# Fitting a nanobody to an AfsR/SARP family regulator

The site posed a problem of mixed chemistry: small hydrophobic side chains lay among charged residues and exposed backbone groups, spread over helices, strands and loops. A binder had to cover the nonpolar parts while leaving the polar ones with partners. The target was an AfsR/SARP family transcriptional regulator from Actinomadura, possibly a single domain of it, and the binder was a 114-residue nanobody.

Target sequence: MNFGILGPLTVWREGERLDLGTPKARVLLAVLLCHAGTPVPEDQLIGALWGDAPPKSAGKNVQTYVHRLRRRLGDPARVVRQGPGYLVSLVRDELDAARFEDLAAQGAPRRRPVSRRRRPAICAKR

Starting nanobody: QVQLVETGGGLVQPGGSLRLSCTASGFTVRNYQLTWYRQAPGKQRELVAVITANDGNTNYTDSVRGRFTISRDNTKNMVYLQMNSLKPEDTAVYYCNVALSSSWGQGTQVTVSS

The two are predicted to dock like this:
């Protein structure tokens, strides 16, 4: 499975682009991918989904969106609860941003400036 | 240097069992998410099982749930995949991985055949 966040959010499985469903489901996955390998606390997910105006049921709604995301990905192992939050399970070569970081770190010419950490545009709001 | 070495593969009959081992060096397995992936001939590498850092929560792809168990031994710095009720569809090269690594090990071959 291949994930893309350098441009629009994309997920590819066996040569097919997955339909990620609603905007909320897409935001949830985007935040998790921006922090790949690190659990994202539930309160941070709530902030990403609703900003300053979370519903009273925000915590329960996060659980519902996680359930839907697992179904959309077709693999429940991809989204794992850890402590008070969730993480996406992937290796670095499955994420375009991580592949880009690794290539930039390995292949930077000596004459060029040390690579600046560039966050994908999708991650700037998260 | 981060390294992960997979062992324990082999030839087994349908319904049989194998235990795969992943020996980690250069980091402490407790502190990181560890994964098992597999790749069958002509297919993309697929996620099989996950164990989380610290609290050790696990999850599995649906095709192996109830048959495979991921575990770790923090004192030996190892991760395991116990595979029970093996099916021909489980035939693949199995790899372990960690978020720190940008490369794959050699893997270990599992072949389930009559």
């Amino acid at each position: 499975m291949n994930f893309g966040i350098l441009g629009p959010l994309t997920v590819w499985r066996e040569g097919e682009r997955l339909d990620l469903g609603t905007p909320k489901a897409r935001v949830l996955l985007a935040v998790l991918l921006c922090h790949a390998g690190t659990p994202v606390p539930e309160d941070q997910l709530i902030g990403a989904l609703w900003g300053d105006a979370p519903p009273k049921s925000a915590g329960k709604n996060v659980q519902t969106y996680v359930h839907r995301l697992r179904r959309r990905l077709g693999d429940p192992a991809r989204v794992v609860r850890q402590g008070p939050g969730y993480l996406v399970s992937l290796v670095r070569d499955e994420l375009d941003a991580a592949r880009f970081e690794d290539l930039a770190a390995q292949g930077a010419p000596r004459r060029r400036p040390v690579s600046r950490r560039r966050r994908p545009a999708i991650c700037a709001k998260r | 240097q981060v390294q992960l070495v997979e062992t324990g593969g082999g030839l087994v009959q349908p319904g049989g069992s194998l235990r795969l081992s992943c020996t980690a060096s250069g980091f402490t397995v407790r502190n990181y998410q560890l994964t098992w992936y597999r790749q069958a001939p002509g297919k993309q590498r697929e996620l099989v099982a996950v164990i989380t850092a610290n609290d050790g929560n696990t999850n599995y792809t649906d095709s192996v749930r109830g048959r495979f168990t991921i575990s770790r031994d923090n004192t030996k710095n190892m991760v395991y995949l116990q595979m029970n009720s093996l099916k021909p569809e489980d035939t693949a090269v199995y790899y372990c991985n960690v978020a720190l690594s940008s490369s794959w090990g050699q893997g270990t071959q599992v072949t389930v055949s009559s």

All structures and outcomes here were model predictions, and experiments might show something different. Numbering ran sequentially along each chain, with no antibody scheme. Each variant was built on the best design so far, called the incumbent, and compared with it.

## Variant 1

The edit was serine 102 to glutamate, in the binder's CDR3 loop, where the serine grazed target Arg92, Asp102 and Gln106. Summed up briefly, the prediction was much worse. The variant could not be placed reliably on the target. Repulsion from target Asp102 was one possible cause.

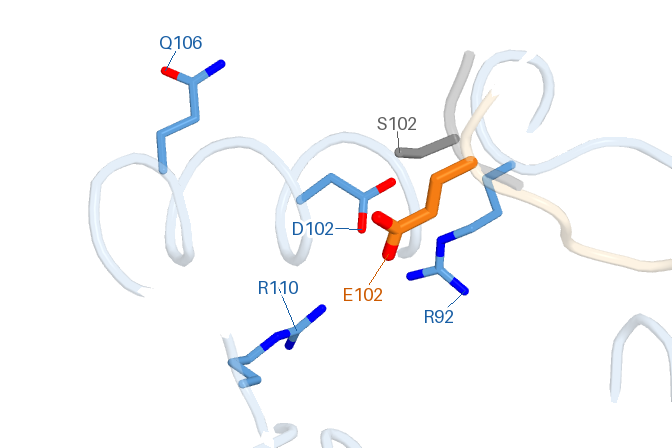
Serine 102 to glutamate, with the old side chain in gray, the new one in orange, and target Arg92, Asp102, Gln106 and Arg110 in blue. Dashes in these pictures mark polar contacts in a single prediction; the text follows the consensus of the predictions, so the two can differ.

## Variant 2

This variant combined glutamine 33 to aspartate, asparagine 57 to lysine and serine 102 to tyrosine. Gln33 had hydrogen-bonded to target Ser89 and Asn57 to the backbone of target Arg81, while Ser102 sat at the margin. The variant was expected to bind far less tightly than the incumbent. No dependable complex emerged. Replacing both bonding amides may have been costly, but no single edit could be blamed.

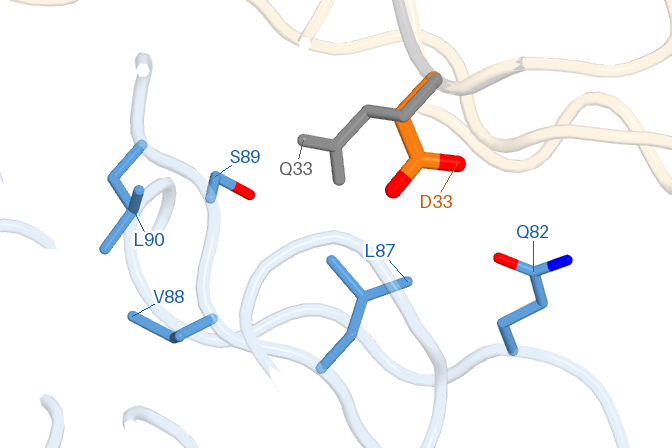
Glutamine 33 to aspartate, overlaid on the earlier pose near target Gln82, Leu87 and Ser89.

## Variant 3

Asparagine 97 to phenylalanine changed a CDR3 residue that rested against target Val91. Engineered into the incumbent, it loosened predicted binding. Phe97 still met Val91, but binder Gln33 lost its packing against target Ser89, and binder Tyr37 lost both its hydrogen bond and its packing with target Glu94. The ring probably crowded its neighbours out of position.

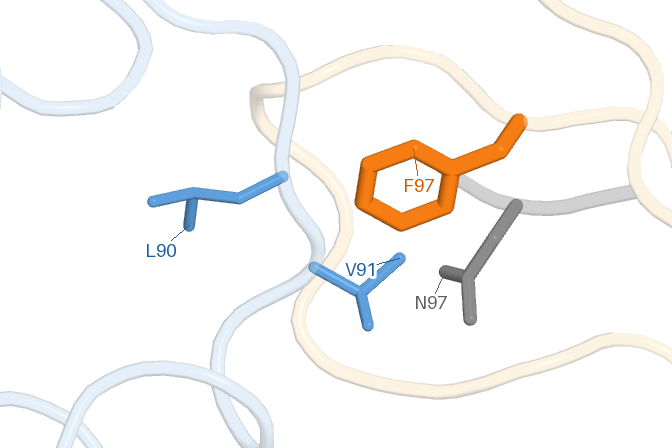
Asparagine 97 to phenylalanine beside target Leu90 and Val91.

## Variant 4

Glutamine 33 to tyrosine came with aspartate 55 to serine. The old residues had hydrogen-bonded to target Ser89 and the backbone of target Gly83, respectively. By the model's reckoning, this was a far weaker binder than the incumbent. Its placement was uncertain, so I could only guess that tyrosine was too bulky or serine too short.

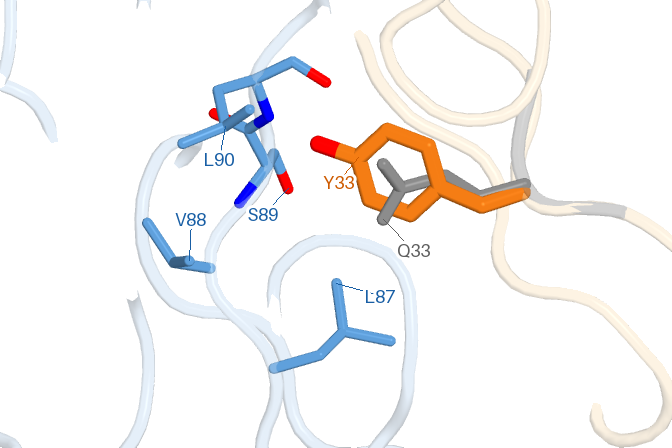
Glutamine 33 to tyrosine, overlaid on the earlier pose beside target Leu87 through Leu90.

## Variant 5

The edits were asparagine 97 to serine and leucine 100 to valine. Asn97 had leaned on target Val91, and Leu100 had just reached target Arg92. The model suggested much lower affinity than before and gave no trustworthy arrangement. Both edits shortened CDR3 side chains, which may have left the loop poorly supported.

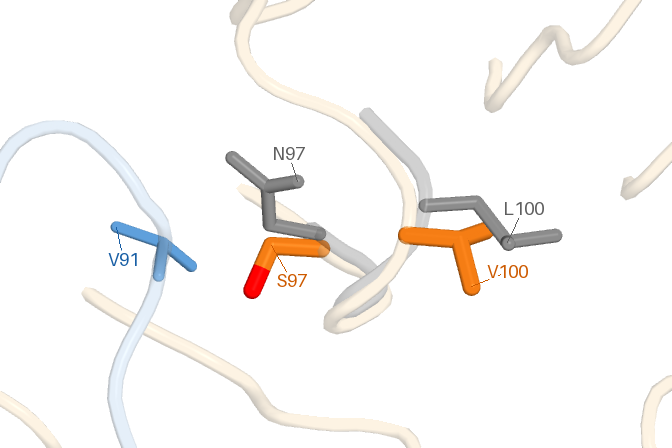
Asparagine 97 to serine and leucine 100 to valine, with target Val91.

## Variant 6

Threonine 52 to glutamine, alanine 53 to valine and leucine 100 to aspartate came together. In CDR2, Thr52 had lain against target Val80 and Gln82, and the Ala53 backbone had bonded to that glutamine. Leu100 had brushed target Arg92. Computed binding came out far weaker than for the incumbent. Without a reliable complex, I could not separate crowding in CDR2 from the effect of the new charge.

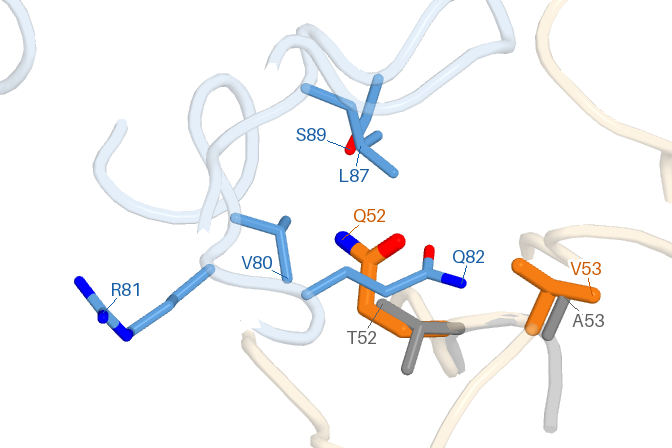
Threonine 52 to glutamine and alanine 53 to valine, overlaid on the earlier pose near target Val80, Arg81 and Gln82.

## Variant 7

Aspartate 55 to glutamate lengthened the CDR2 side chain that bonded to the backbone of target Gly83. In a word, the prediction was worse. Glu55 kept that bond, and binder Thr52 even gained one to target Gln82, so the contacts did not explain the decline. Holding a more flexible side chain in place may have carried a cost.

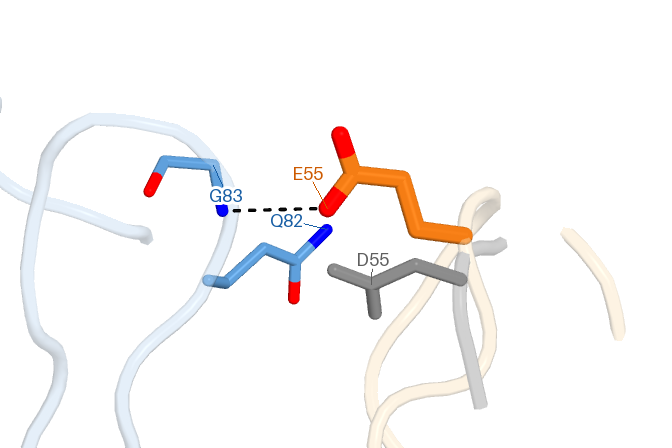
Aspartate 55 to glutamate beside target Gln82 and Gly83.

## Variant 8

Threonine 52 to isoleucine was paired with serine 102 to alanine. Thr52 had contacted target Val80 and Gln82, and Ser102 had skimmed target Arg92, Asp102 and Gln106. The variant was predicted to hold the target much less tightly than the incumbent did. No clear binding geometry was found. Each edit removed a hydroxyl, and either loss could have mattered.

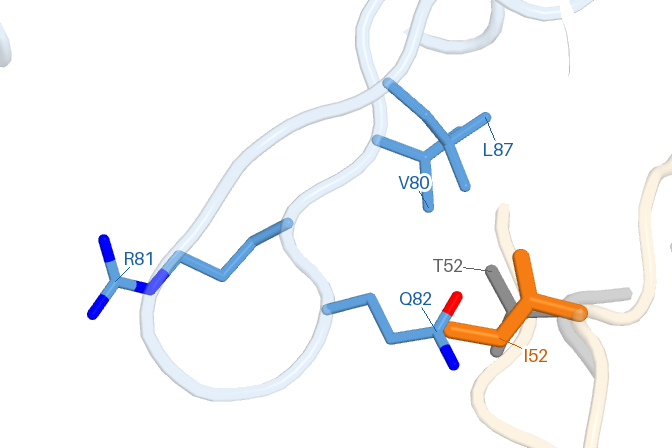
Threonine 52 to isoleucine near target Val80, Arg81, Gln82 and Leu87.

## Variant 9

Asparagine 59 to phenylalanine replaced a CDR2 residue that bonded to the backbone of target Pro76 and touched target Ala77 and Val80. Built into the incumbent, the edit tightened modelled binding, and it was carried forward. Phe59 lay against target Ala77, Val80 and Arg81. The Pro76 bond disappeared, as did the one from the binder's Ala53 backbone to target Gln82. Covering the small nonpolar patch with a ring apparently outweighed both losses.

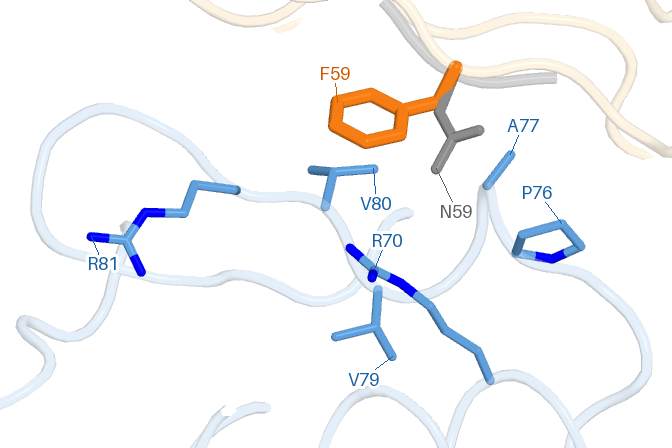
Asparagine 59 to phenylalanine among target Pro76, Ala77, Val80 and Arg81.

## Variant 10

The edits were asparagine 31 to aspartate, in CDR1, and serine 101 to leucine. Asn31 had made no lasting target contact, and Ser101 only a faint one with target Arg92. The model rated this a stronger binder than the incumbent, and both edits were kept. Neither new residue touched the target steadily. Binder Tyr37 recovered a hydrogen bond to target Arg78 that the starting design had also made. The benefit seemed indirect and could not be assigned to either edit.

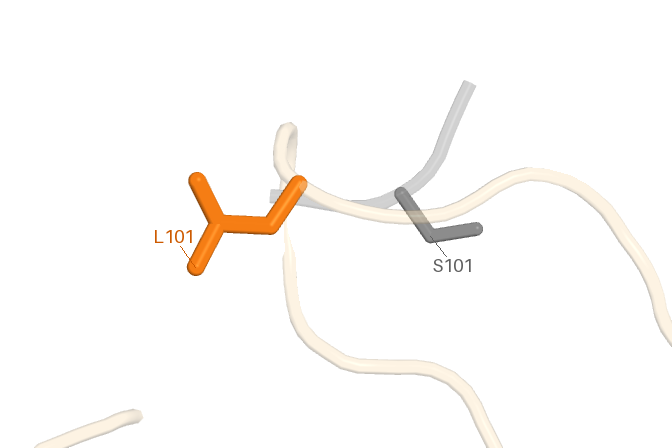
Serine 101 to leucine, with no target residue near enough to draw.

## Variant 11

Serine 102 to asparagine altered a residue that now only grazed target Arg92. The model put affinity far lower than before. Asn102 lightly touched target Arg92, Asp102 and Gln106, and binder Gln44 gained packing against target Glu14. These small changes did not account for so large a drop.

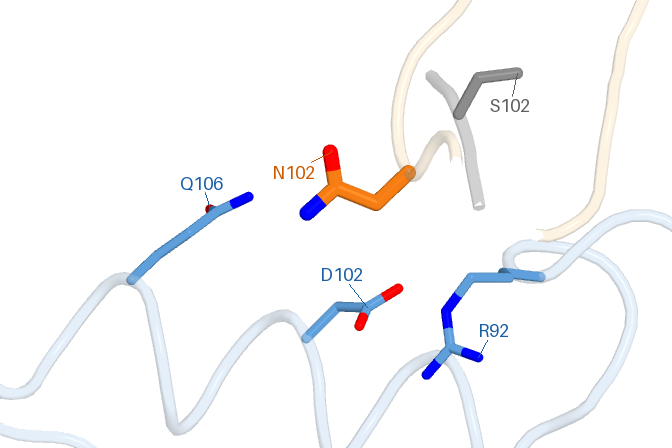
Serine 102 to asparagine near target Arg92, Asp102 and Gln106, with the old binder overlaid on the new pose.

## Variant 12

This variant carried threonine 52 to tyrosine, alanine 53 to threonine and leucine 100 to phenylalanine. Thr52 had met target Val80 and Gln82, with Ala53 just reaching the latter. Leu100 by now rested on target Ala36, Leu90 and Arg92, and its backbone bonded to that arginine. Predicted binding came out much weaker than for the incumbent. The complex was unresolved. Extra bulk in CDR2 was a plausible cause, though not an isolated one.

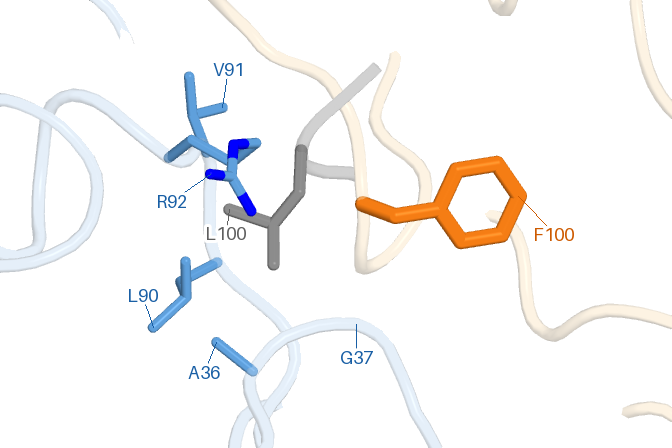
Leucine 100 to phenylalanine near target Ala36, Gly37 and Leu90 through Arg92.

## Variant 13

Leucine 100 to phenylalanine was paired with serine 102 to asparagine. Leu100 had contacted target Ala36, Leu90 and Arg92, and Ser102 had brushed the arginine. In a word, the prediction was neutral, and the incumbent stayed.

Phe100 kept those packing partners and added target Gly37, Val91, Leu95 and Ala98. Asn102 settled against target Arg92 and Asp93, bonding to the latter's backbone. However, binder Tyr37 and Trp104 lost their hydrogen bonds to target Arg78 and Asp93, respectively. Comparison with variant 11 suggested that the ring's wider packing offset the asparagine's penalty.

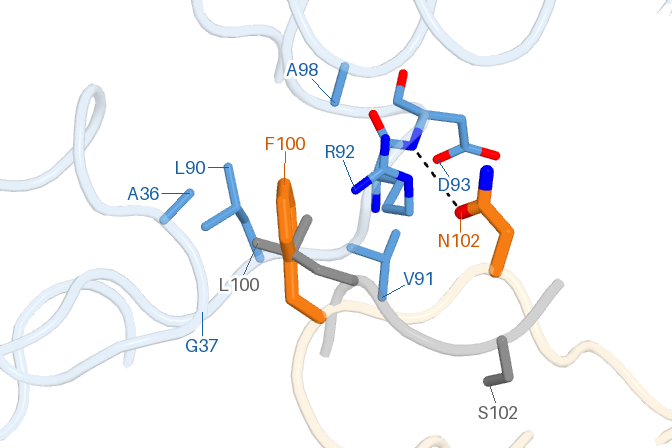
Leucine 100 to phenylalanine and serine 102 to asparagine, with target Ala36, Leu90, Arg92, Asp93 and Ala98.

## Variant 14

Aspartate 55 to glutamate was tried on the current incumbent, where Asp55 touched target Gln82 and bonded to the backbone of target Gly83. The variant was expected to bind far less tightly. Glu55 retained the backbone bond but no longer lay against Gln82. As in variant 7, the shorter acid seemed to fit better.

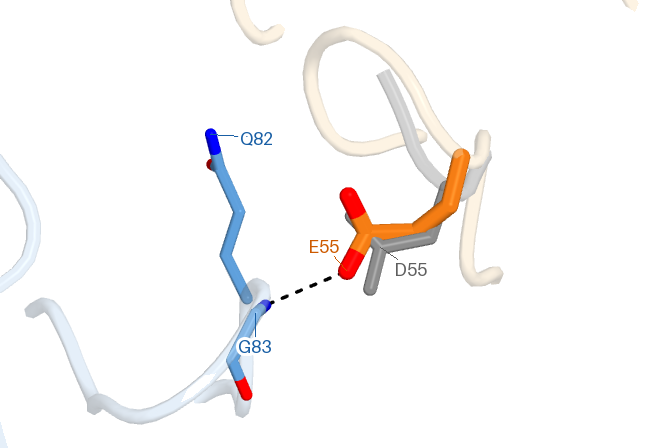
Aspartate 55 to glutamate next to target Gln82 and Gly83.

## Variant 15

Alanine 53 to valine came with phenylalanine 59 to methionine. Ala53 had skimmed target Gln82, and Phe59 had covered target Ala77 and Val80. Introduced into the incumbent, the pair greatly loosened predicted binding. No credible docking arrangement remained. Flexible methionine may have been a poor substitute for the flat ring, or branched valine may have strained the loop.

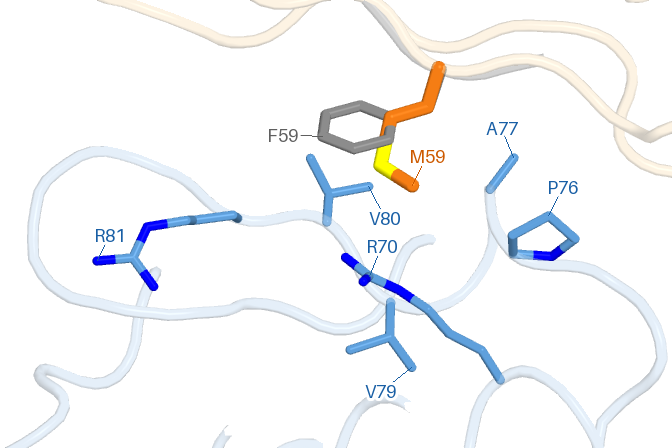
Phenylalanine 59 to methionine among target Pro76, Ala77, Val80 and Arg81.

## Variant 16

The edits were alanine 53 to leucine, aspartate 55 to glutamate and asparagine 57 to serine. Ala53 had lain near target Gln82, while Asp55 and Asn57 had bonded to the target backbone at Gly83 and Arg81. By the model's estimate, the variant was a much weaker binder than the incumbent.

The Leu53 backbone and Glu55 both gained hydrogen bonds to target Gln82, but Ser57 made no steady contact. Binder Thr52 and Asp62 also lost their packing against target Gln82 and Pro76. The new bonds apparently could not repay these losses and the longer acid.

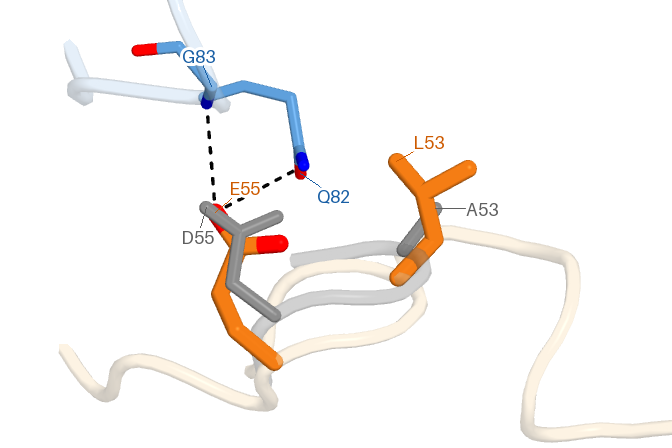
Aspartate 55 to glutamate and alanine 53 to leucine beside target Gln82 and Gly83.

## Variant 17

Valine 50 to glycine, leucine 100 to aspartate and serine 102 to threonine were combined. Val50 had lightly met target Ala77, Val80 and Ser89. Leu100 had rested on target Ala36, Leu90 and Arg92, with Ser102 grazing the last. The model suggested that affinity fell far below the incumbent's. Placement was again doubtful. Glycine may have left a cavity, and aspartate probably suited the largely nonpolar patch poorly.

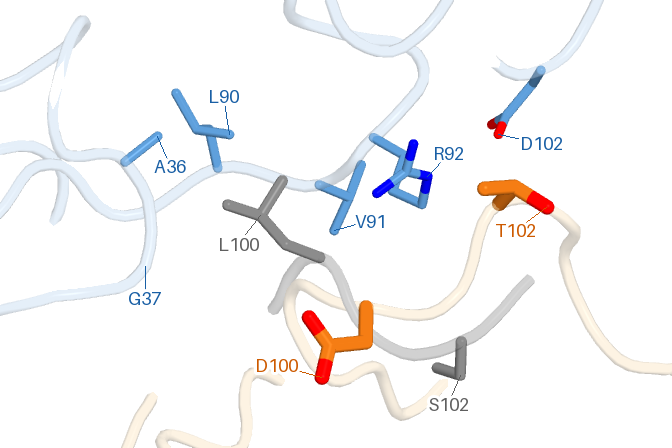
Leucine 100 to aspartate and serine 102 to threonine, overlaid on the earlier pose near target Ala36, Leu90, Arg92 and Asp102.

## Variant 18

The edits were leucine 100 to phenylalanine, leucine 101 to serine and serine 102 to asparagine. Leu100 had lain on target Ala36, Leu90 and Arg92, Leu101 had lacked a steady partner, and Ser102 had brushed the arginine. Computed binding came out stronger than for the incumbent, and all three edits were kept.

Phe100 made the same broad contacts as in variant 13. Ser101 formed a backbone-to-backbone hydrogen bond with target Arg92, and binder Asn102 bonded to target Asp102, although binder Tyr37 lost its bond to target Arg78. Only Ser101 distinguished this design from variant 13, so the restored serine probably let this version of the loop seat better.

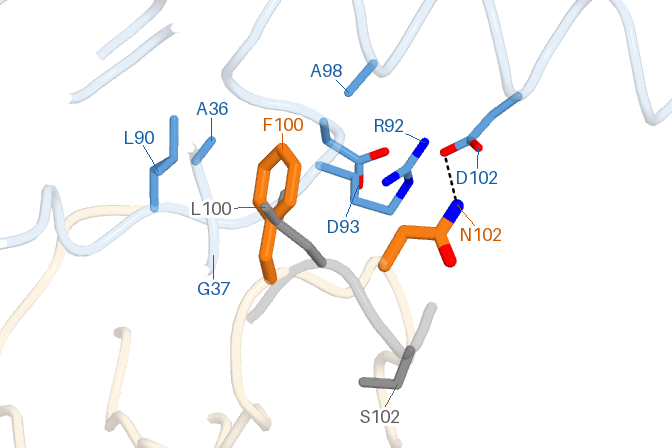
Leucine 100 to phenylalanine and serine 102 to asparagine among target Ala36, Leu90, Arg92, Ala98 and Asp102.

## The resulting design

Variant 18 was the best design overall, predicted to be far better than the start and modelled with a confident interface. Its net edits were asparagine 31 to aspartate, asparagine 59 to phenylalanine, leucine 100 to phenylalanine and serine 102 to asparagine.

Final nanobody: QVQLVETGGGLVQPGGSLRLSCTASGFTVRDYQLTWYRQAPGKQRELVAVITANDGNTFYTDSVRGRFTISRDNTKNMVYLQMNSLKPEDTAVYYCNVAFSNSWGQGTQVTVSS

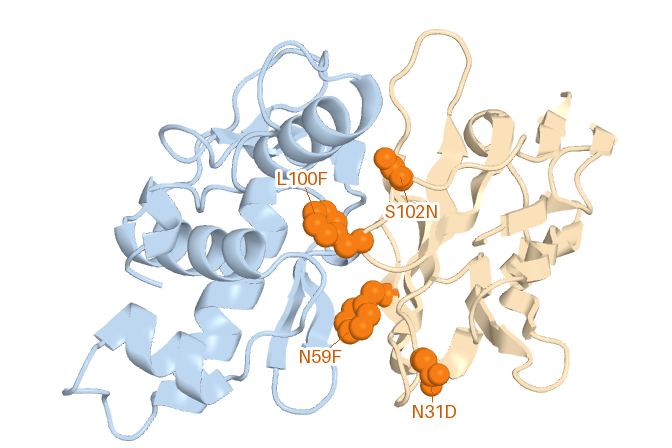
The whole final complex, with the target in pale blue, the binder in pale orange and the side chains that differ from the start as orange spheres.

## What the predictions favored

The predictions favored aromatic rings over two largely nonpolar patches: binder Phe59 on target Ala77 and Val80, and binder Phe100 on the surface around target Ala36, Leu90, Leu95 and Ala98. Phe100 paid off in the company of Ser101 and Asn102, which bonded to target Arg92 and Asp102.

Around the rings, the favored binder residues were mostly modest in size and polar. Gln33 served target Ser89, Thr52 met target Val80 and Gln82, Asp55 and Asn57 bonded to the target backbone, and Asn97 sat on target Val91. The binder's framework contributed too, through Tyr37, Leu47, Thr61, Asp62 and Trp104, though none of these was varied.

The clearest edits to avoid were glutamate at binder position 55, phenylalanine at 97, and glutamate or asparagine introduced alone at 102. Every variant that altered position 33, 52, 53 or 57, or put an acid at 100, also fared badly, although those edits always came in combinations. The favored design extended its nonpolar coverage while keeping most of the surrounding polar contacts intact.